Editing a nanobody at the active-site face of thioredoxin

The surface that this nanobody covers on bacterial thioredoxin consists largely of loops around the active site, where a tryptophan and a cysteine lie near hydrophobic side chains and an accessible stretch of backbone. Every structure and every verdict on binding here is computed, not measured.

The target sequence is: MAQYTIPITDATFEAEVLQSELPVLVDFWAPWCGPCRMIGPVLEEYARDNAHRIKIVKLNVDEEQQWAGRFGVMSIPTMILFHKGKPVGQLVGFRPKHEMYRILDSALDKLETA

The starting nanobody is: DVQLVESGGGLVQAGGSLRLSCAASGFTFSDYNMYWGRQAPGKGREWVSGISKTGGRKAYASSVKGRFTISRDNAKNTLYLQMNNLKPEDTALYYCARADPGEYDDAGPYYWGQGTQVTVSS

Computed backbone of the complex, before any changes:
Amino acid sequence: MAQYTIPITDATFEAEVLQSELPVLVDFWAPWCGPCRMIGPVLEEYARDNAHRIKIVKLNVDEEQQWAGRFGVMSIPTMILFHKGKPVGQLVGFRPKHEMYRILDSALDKLETA
Amino acid sequence: DVQLVESGGGLVQAGGSLRLSCAASGFTFSDYNMYWGRQAPGKGREWVSGISKTGGRKAYASSVKGRFTISRDNAKNTLYLQMNNLKPEDTALYYCARADPGEYDDAGPYYWGQGTQVTVSS
Repeated sequence: MAQYTIPITDATFEAEVLQSELPVLVDFWAPWCGPCRMIGPVLEEYARDNAHRIKIVKLNVDEEQQWAGRFGVMSIPTMILFHKGKPVGQLVGFRPKHEMYRILDSALDKLETA
Repeated sequence: DVQLVESGGGLVQAGGSLRLSCAASGFTFSDYNMYWGRQAPGKGREWVSGISKTGGRKAYASSVKGRFTISRDNAKNTLYLQMNNLKPEDTALYYCARADPGEYDDAGPYYWGQGTQVTVSS
């Protein structure tokens, strides 16, 4: 049922994230991370409801270390928002659904008015 | 055989600190991600903190973030949990577990220790 979030790799990161026309939220996660697994369904739902505004991708840091290392990701879950190839926001740790929506909605609103 | 043996638990007053250790044997420790779980009396198991096989990435449950620190020493085949500012709600049997593919959901870990009891008095 994960149709709206896109798994990516180090090899596809540049194309899927840095060269994207939409803002991209990158979810840095790992299977062993309990809070990471709790965020997944929330991000899937947000992506479904907001596909015209944002692309959401998932990078498994157990399998893909290059870009996570470049952005200094040492705590997971970490979500980094990219716009026009640049990181423009970051969220570390689990948040409840309504707080996650509020944070993401606010971030996208700011990008759209800039 | 895979063995995980926890130690370092005990009775401590609220606000106090404890350091738990988990000695691993029977497998190549540095090849596996590891985590700590806990189980309070009459409650289900709660995931507490995890660490990648190299120690480079860590995760914490919201209830312990900022108070607990996970670490590992791959040369000594040992996993650690430093617990600071302990609260009565941290009272539980603490166990370490090896993270294996496919164990995420319902049965819990394939390999876990007997646990070490932590009791926090008010």

Residues are numbered sequentially along each chain, without an antibody scheme. At the start, the binder's framework W47 lies against target W32, C33, G34 and P35 and hydrogen-bonds to the W32 backbone. In CDR1, N33 meets target W32 and hydrogen-bonds to D62. In CDR2, R57 rests on target V61 and M74, K58 pairs its backbone with those of M74 and I76, and A59 contacts C33 and I76. In CDR3, Y104 covers target P31 and R37. Each step edits the current lead, the best design so far.

The first step, G50N+I51L, makes predicted binding much weaker. Both CDR2 residues originally just graze target W32, and the variant cannot be placed on the target with confidence. There may be little room for a side chain at position 50, but the two edits cannot be separated.

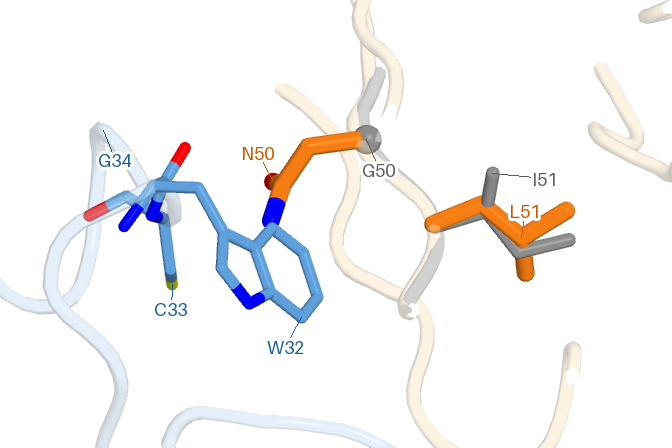
G50N+I51L is laid onto the earlier pose near target W32, C33 and G34, with old side chains gray, new ones orange and target residues blue. These views use one predicted model apiece and draw its polar contacts as dashes; the text follows the consensus of the predictions, so the two can differ.

S52R+Y104M comes out far behind in the prediction. S52 in CDR2 had only brushed target W32, while Y104 lay against P31 and R37; afterwards no reliable complex emerges. Either the added bulk and charge or the loss of the aromatic ring could be responsible.

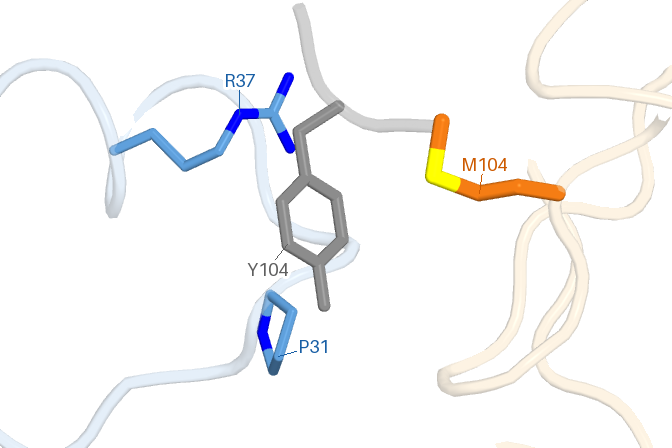
Y104M is overlaid on the earlier pose beside target P31 and R37.

With G56N, predicted binding is stronger, and the variant becomes the current lead. The CDR2 glycine skimmed target M74, and asparagine makes similarly faint contact with Q65, V73 and M74. Binder S52 and R57 now settle against target W32, which suggests that the benefit comes indirectly, through the seating of the loop.

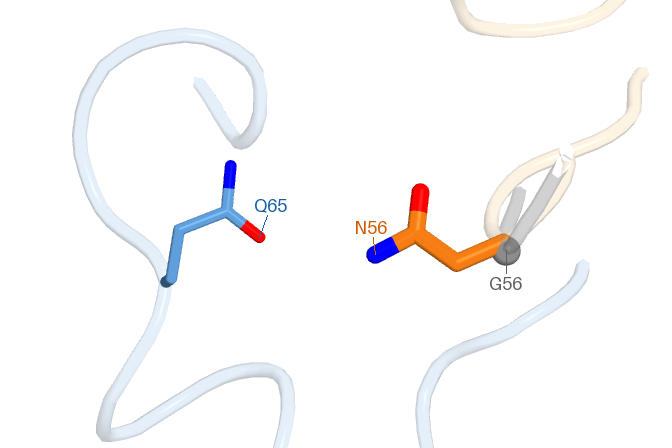
G56N is shown with target Q65.

D105F, in CDR3, is expected to hurt badly. The aspartate has no consistent target contact, yet with phenylalanine the nanobody has no dependable placement. The contacts do not explain this result.

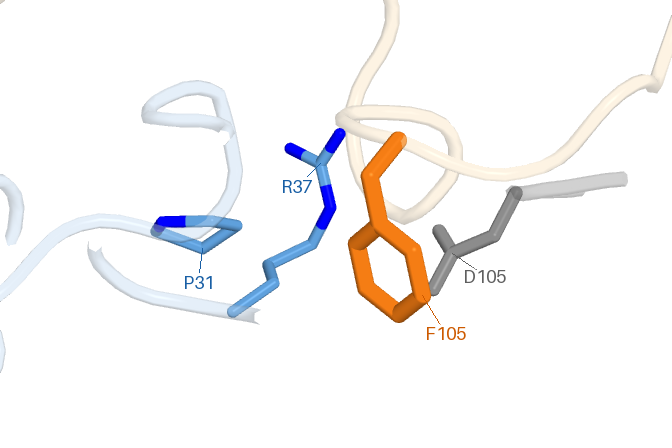
D105F is laid onto the earlier pose near target P31 and R37.

The prediction puts N33A+D105W far behind the current lead. Alanine removes the amide that hydrogen-bonded to target D62 beside W32, and the binding geometry becomes uncertain. Since an aromatic residue at binder position 105 was damaging alone, the loss cannot be assigned to the missing hydrogen bond.

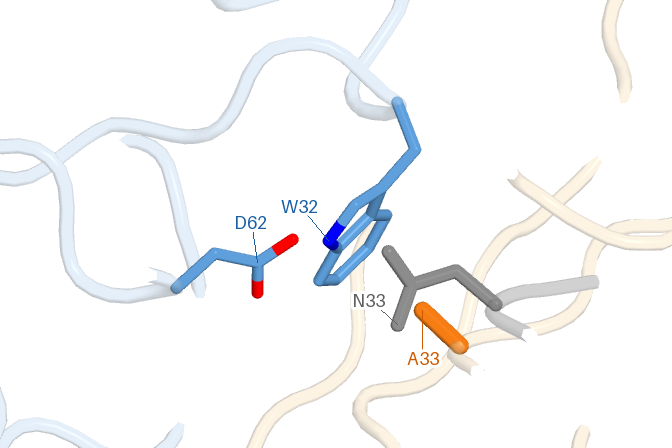
N33A appears with target W32 and D62.

Predicted binding is also much weaker after R57W+A59M. Binder R57 had lain against target W32, V61 and M74 and hydrogen-bonded to the V73 backbone, while A59 sat against W32, C33 and I76. The variant yields no trustworthy complex, and either bulky replacement might crowd the interface.

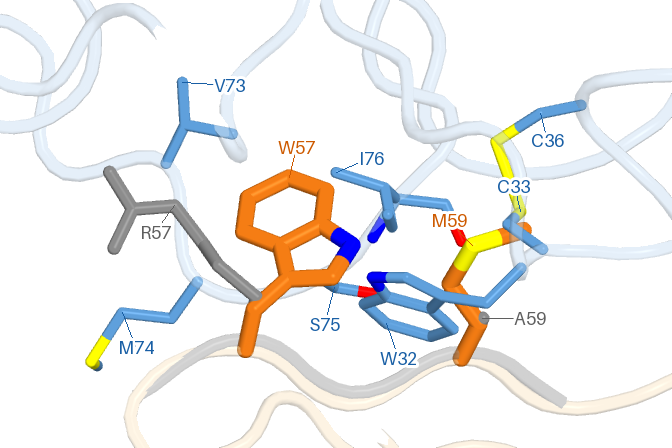
R57W+A59M is overlaid on the earlier pose among target W32, C33, C36, V73, M74, S75 and I76.

S52F sharply weakens predicted binding. In the current lead the serine rests on target W32, whereas the phenylalanine variant finds no convincing position. The space probably suits a small side chain better than a ring.

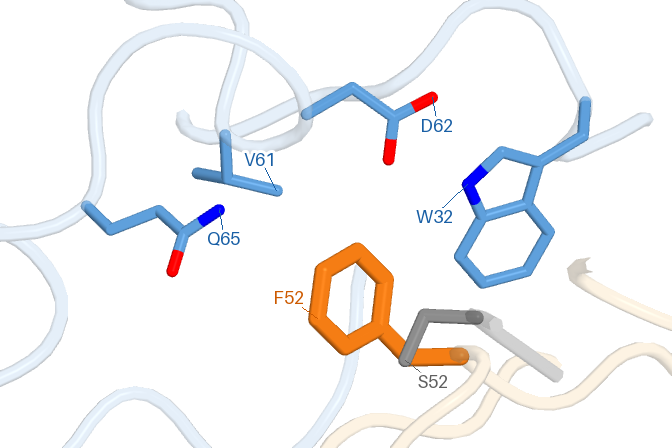
S52F is shown with target W32, V61, D62 and Q65.

I51W falls far behind in the prediction. Isoleucine and tryptophan both merely graze target W32, so the contacts offer no explanation. This position usually faces into a nanobody's own fold, where a large ring might disturb the support for CDR2.

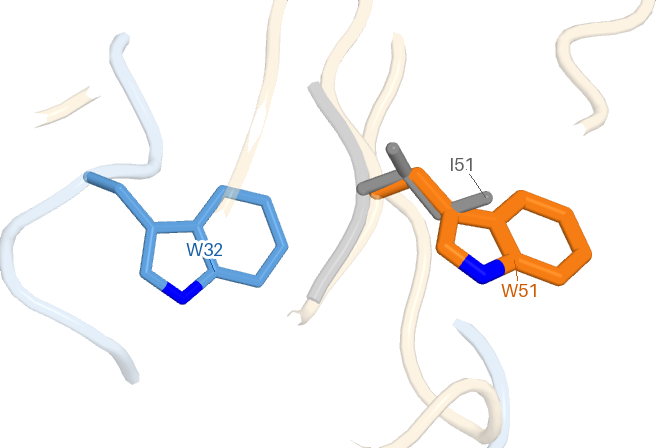
I51W is drawn with target W32.

On its own, A59M is expected to hurt severely. The methyl group that fitted against target W32, C33 and I76 becomes a long side chain, and the complex is no longer modelled with confidence, plausibly for lack of room. This edit could account for the earlier R57W+A59M result, leaving the effect of R57W unknown.

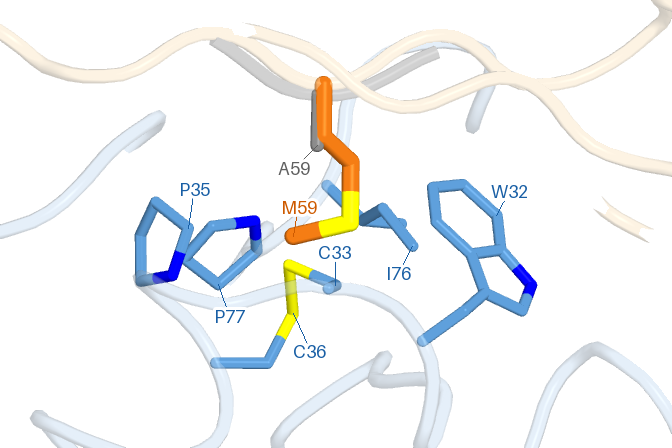
A59M is laid onto the earlier pose among target W32, C33, P35, C36, I76 and P77.

For A99T, in CDR3, predicted binding is far weaker. Alanine touches target W32 only lightly, and threonine leaves the nanobody's placement unresolved. So slight a contact explains little, though a branched side chain may crowd its neighbours.

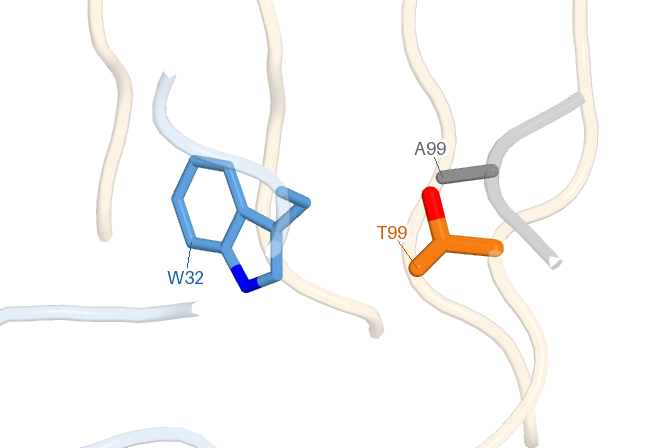
A99T appears beside target W32.

R57F comes out ahead in the prediction and joins G56N in the current lead. The arginine's hydrogen bond to the target V73 backbone is gone, but phenylalanine keeps contact with W32, V61 and M74 and also lies against Q65, A68 and V73. This mostly nonpolar patch appears to suit a broad hydrophobic ring better than a flexible, charged chain.

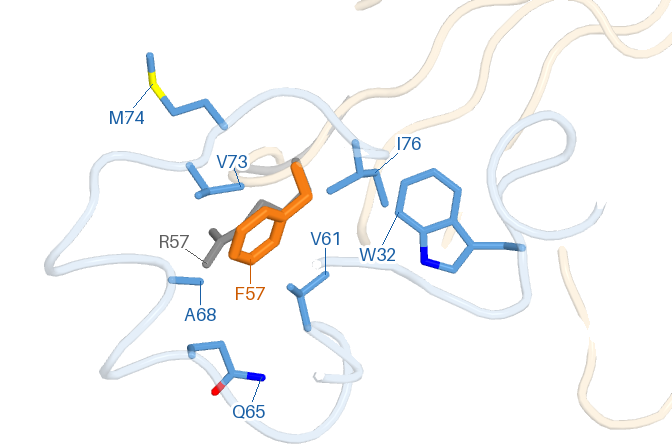
R57F is shown among target W32, V61, Q65, A68, V73, M74 and I76.

K58I is expected to help and is carried forward. The hydrogen bonds to target M74 and I76 run between backbones and persist with either residue, so they do not explain the gain. Isoleucine is β-branched and favors extended conformations, which may steady this segment for pairing.

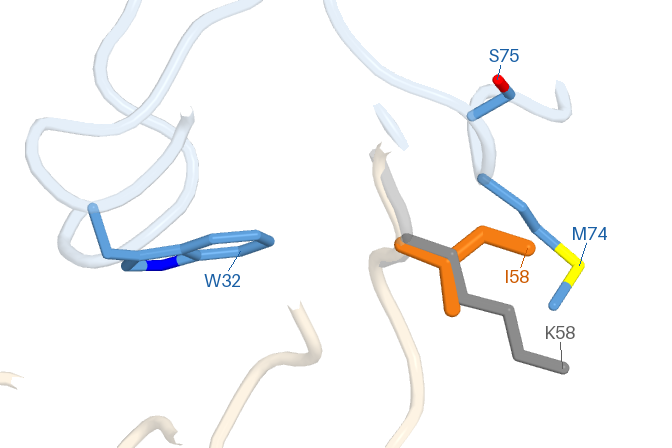
K58I is drawn with target W32, M74 and S75.

Predicted binding is stronger with I51V+N56R, and both edits enter the current lead. Valine grazes target W32 just as isoleucine did. At binder position 56, light contacts with target V73 and M74 give way to light contacts with Q65, A68, G69 and M74. Arginine's reach toward that helix may be useful, but neither edit can be credited alone.

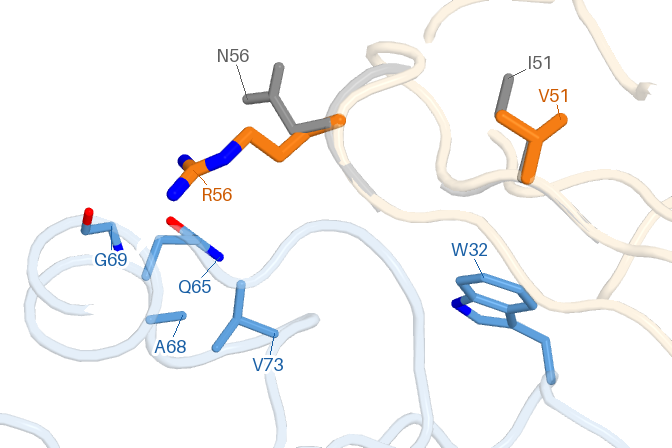
I51V+N56R appears with target W32, Q65, A68, G69 and V73.

A59V lands far behind in the prediction. Valine retains alanine's contacts with target C33 and I76 and adds W32 and P35. However, binder F57 loses its packing against target Q65 and A68, as does I58 against S75. The extra bulk seems to lever CDR2 away, consistent with the result for methionine.

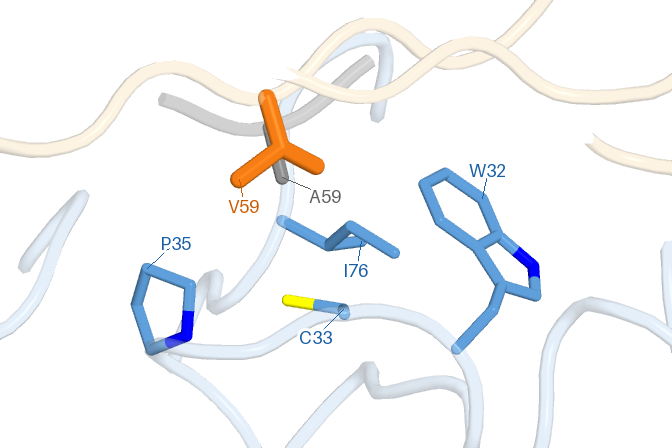
A59V is shown among target W32, C33, P35 and I76.

After G50A, predicted binding is much weaker. Alanine presses on target W32, which glycine hardly reached, while binder W47 loses its packing against that same tryptophan. The added methyl group apparently displaces a more valuable contact.

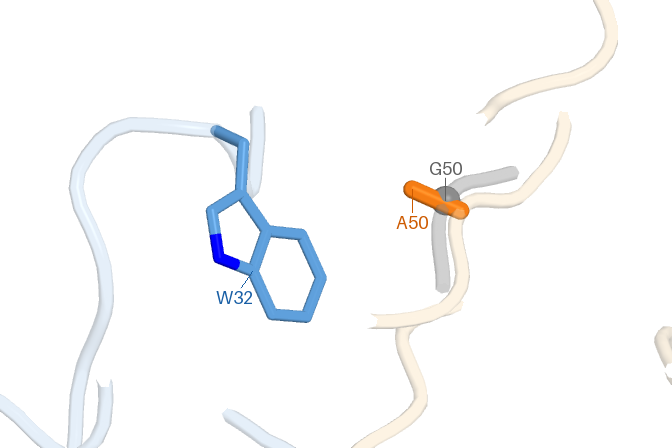
G50A is drawn beside target W32.

F57L is expected to hurt greatly. Leucine still meets target W32, V61 and M74 but gives up the ring's contacts with Q65, A68, V73 and I76. Binder S52 and Y104 also lose their packing against target W32. Hydrophobicity alone thus seems insufficient without the ring's breadth and flat shape.

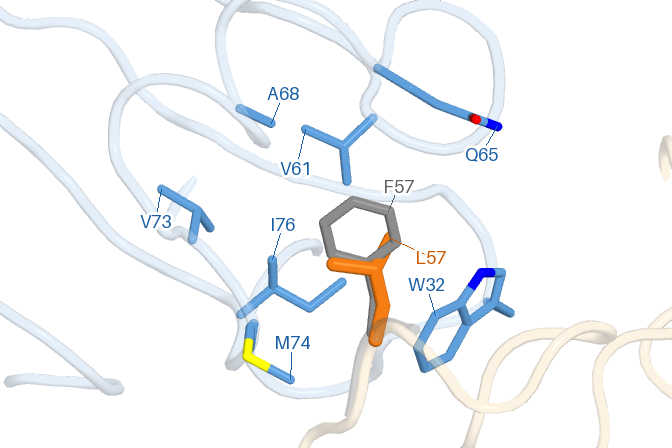
F57L appears among target W32, V61, Q65, A68, V73, M74 and I76.

N33P leaves predicted binding essentially unchanged, and the current lead keeps its asparagine. Proline preserves the contact with target W32 but not the hydrogen bond to D62. That bond may contribute little, or proline's rigidity may offset its loss.

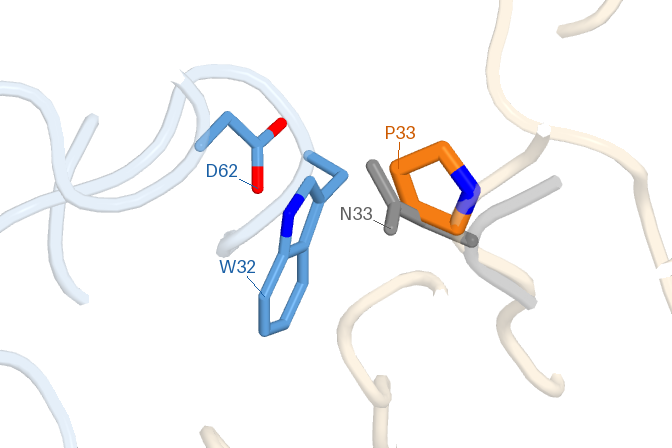
N33P is shown with target W32 and D62.

S52Y comes out behind in the prediction. Tyrosine lies against target D62 instead of W32, where serine rested. As with phenylalanine, the ring is probably too large for the serine's place, although the predicted penalty is smaller here.

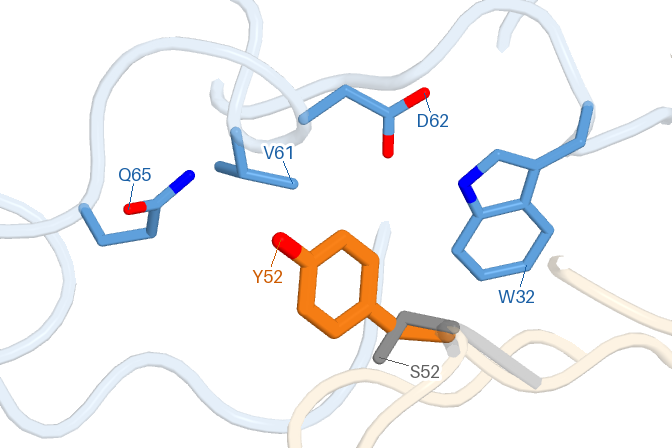
S52Y is drawn with target W32, V61, D62 and Q65.

The best design overall carries I51V+G56R+R57F+K58I relative to the start, all in CDR2. Its predicted binding is much stronger than that of the starting nanobody, and its interface is modelled with confidence.

Its sequence is: DVQLVESGGGLVQAGGSLRLSCAASGFTFSDYNMYWGRQAPGKGREWVSGVSKTGRFIAYASSVKGRFTISRDNAKNTLYLQMNNLKPEDTALYYCARADPGEYDDAGPYYWGQGTQVTVSS

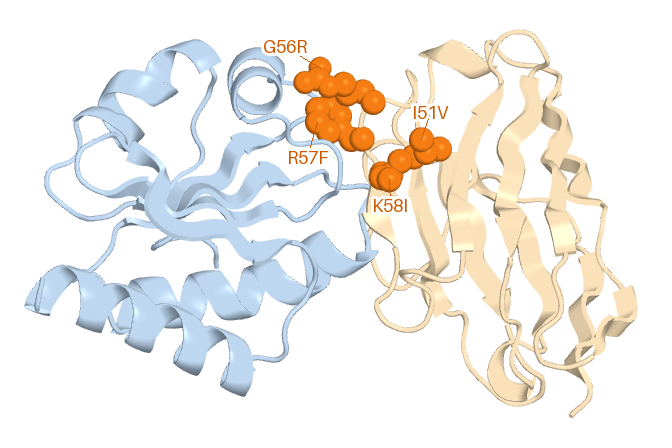
The whole final complex shows the target in pale blue and the binder in pale orange, with side chains that differ from the start as orange spheres.

The predictions favor a binder that surrounds target W32 and pairs with the backbone of M74 and I76. Binder W47 covers the active-site segment, Y104 lies over target P31, W32 and R37, and N33 and S52 also meet W32. At binder position 57, phenylalanine is preferred to arginine or leucine for the patch around target V61, A68, V73 and M74. Isoleucine is preferred to lysine at the backbone-pairing position 58. Arginine at 56 and valine at 51 are supported only as a pair, and position 33 accepts proline as well as asparagine.

Around these contacts, the predictions favor keeping the binder's residues small: glycine at 50, serine at 52, and alanine at 59 and 99. They argue against enlarging any of these, and against tryptophan at 51 or phenylalanine at 105, even though those positions have little or no target contact. On this surface, a side chain that gains contacts of its own can still weaken predicted binding, apparently by unseating its neighbours.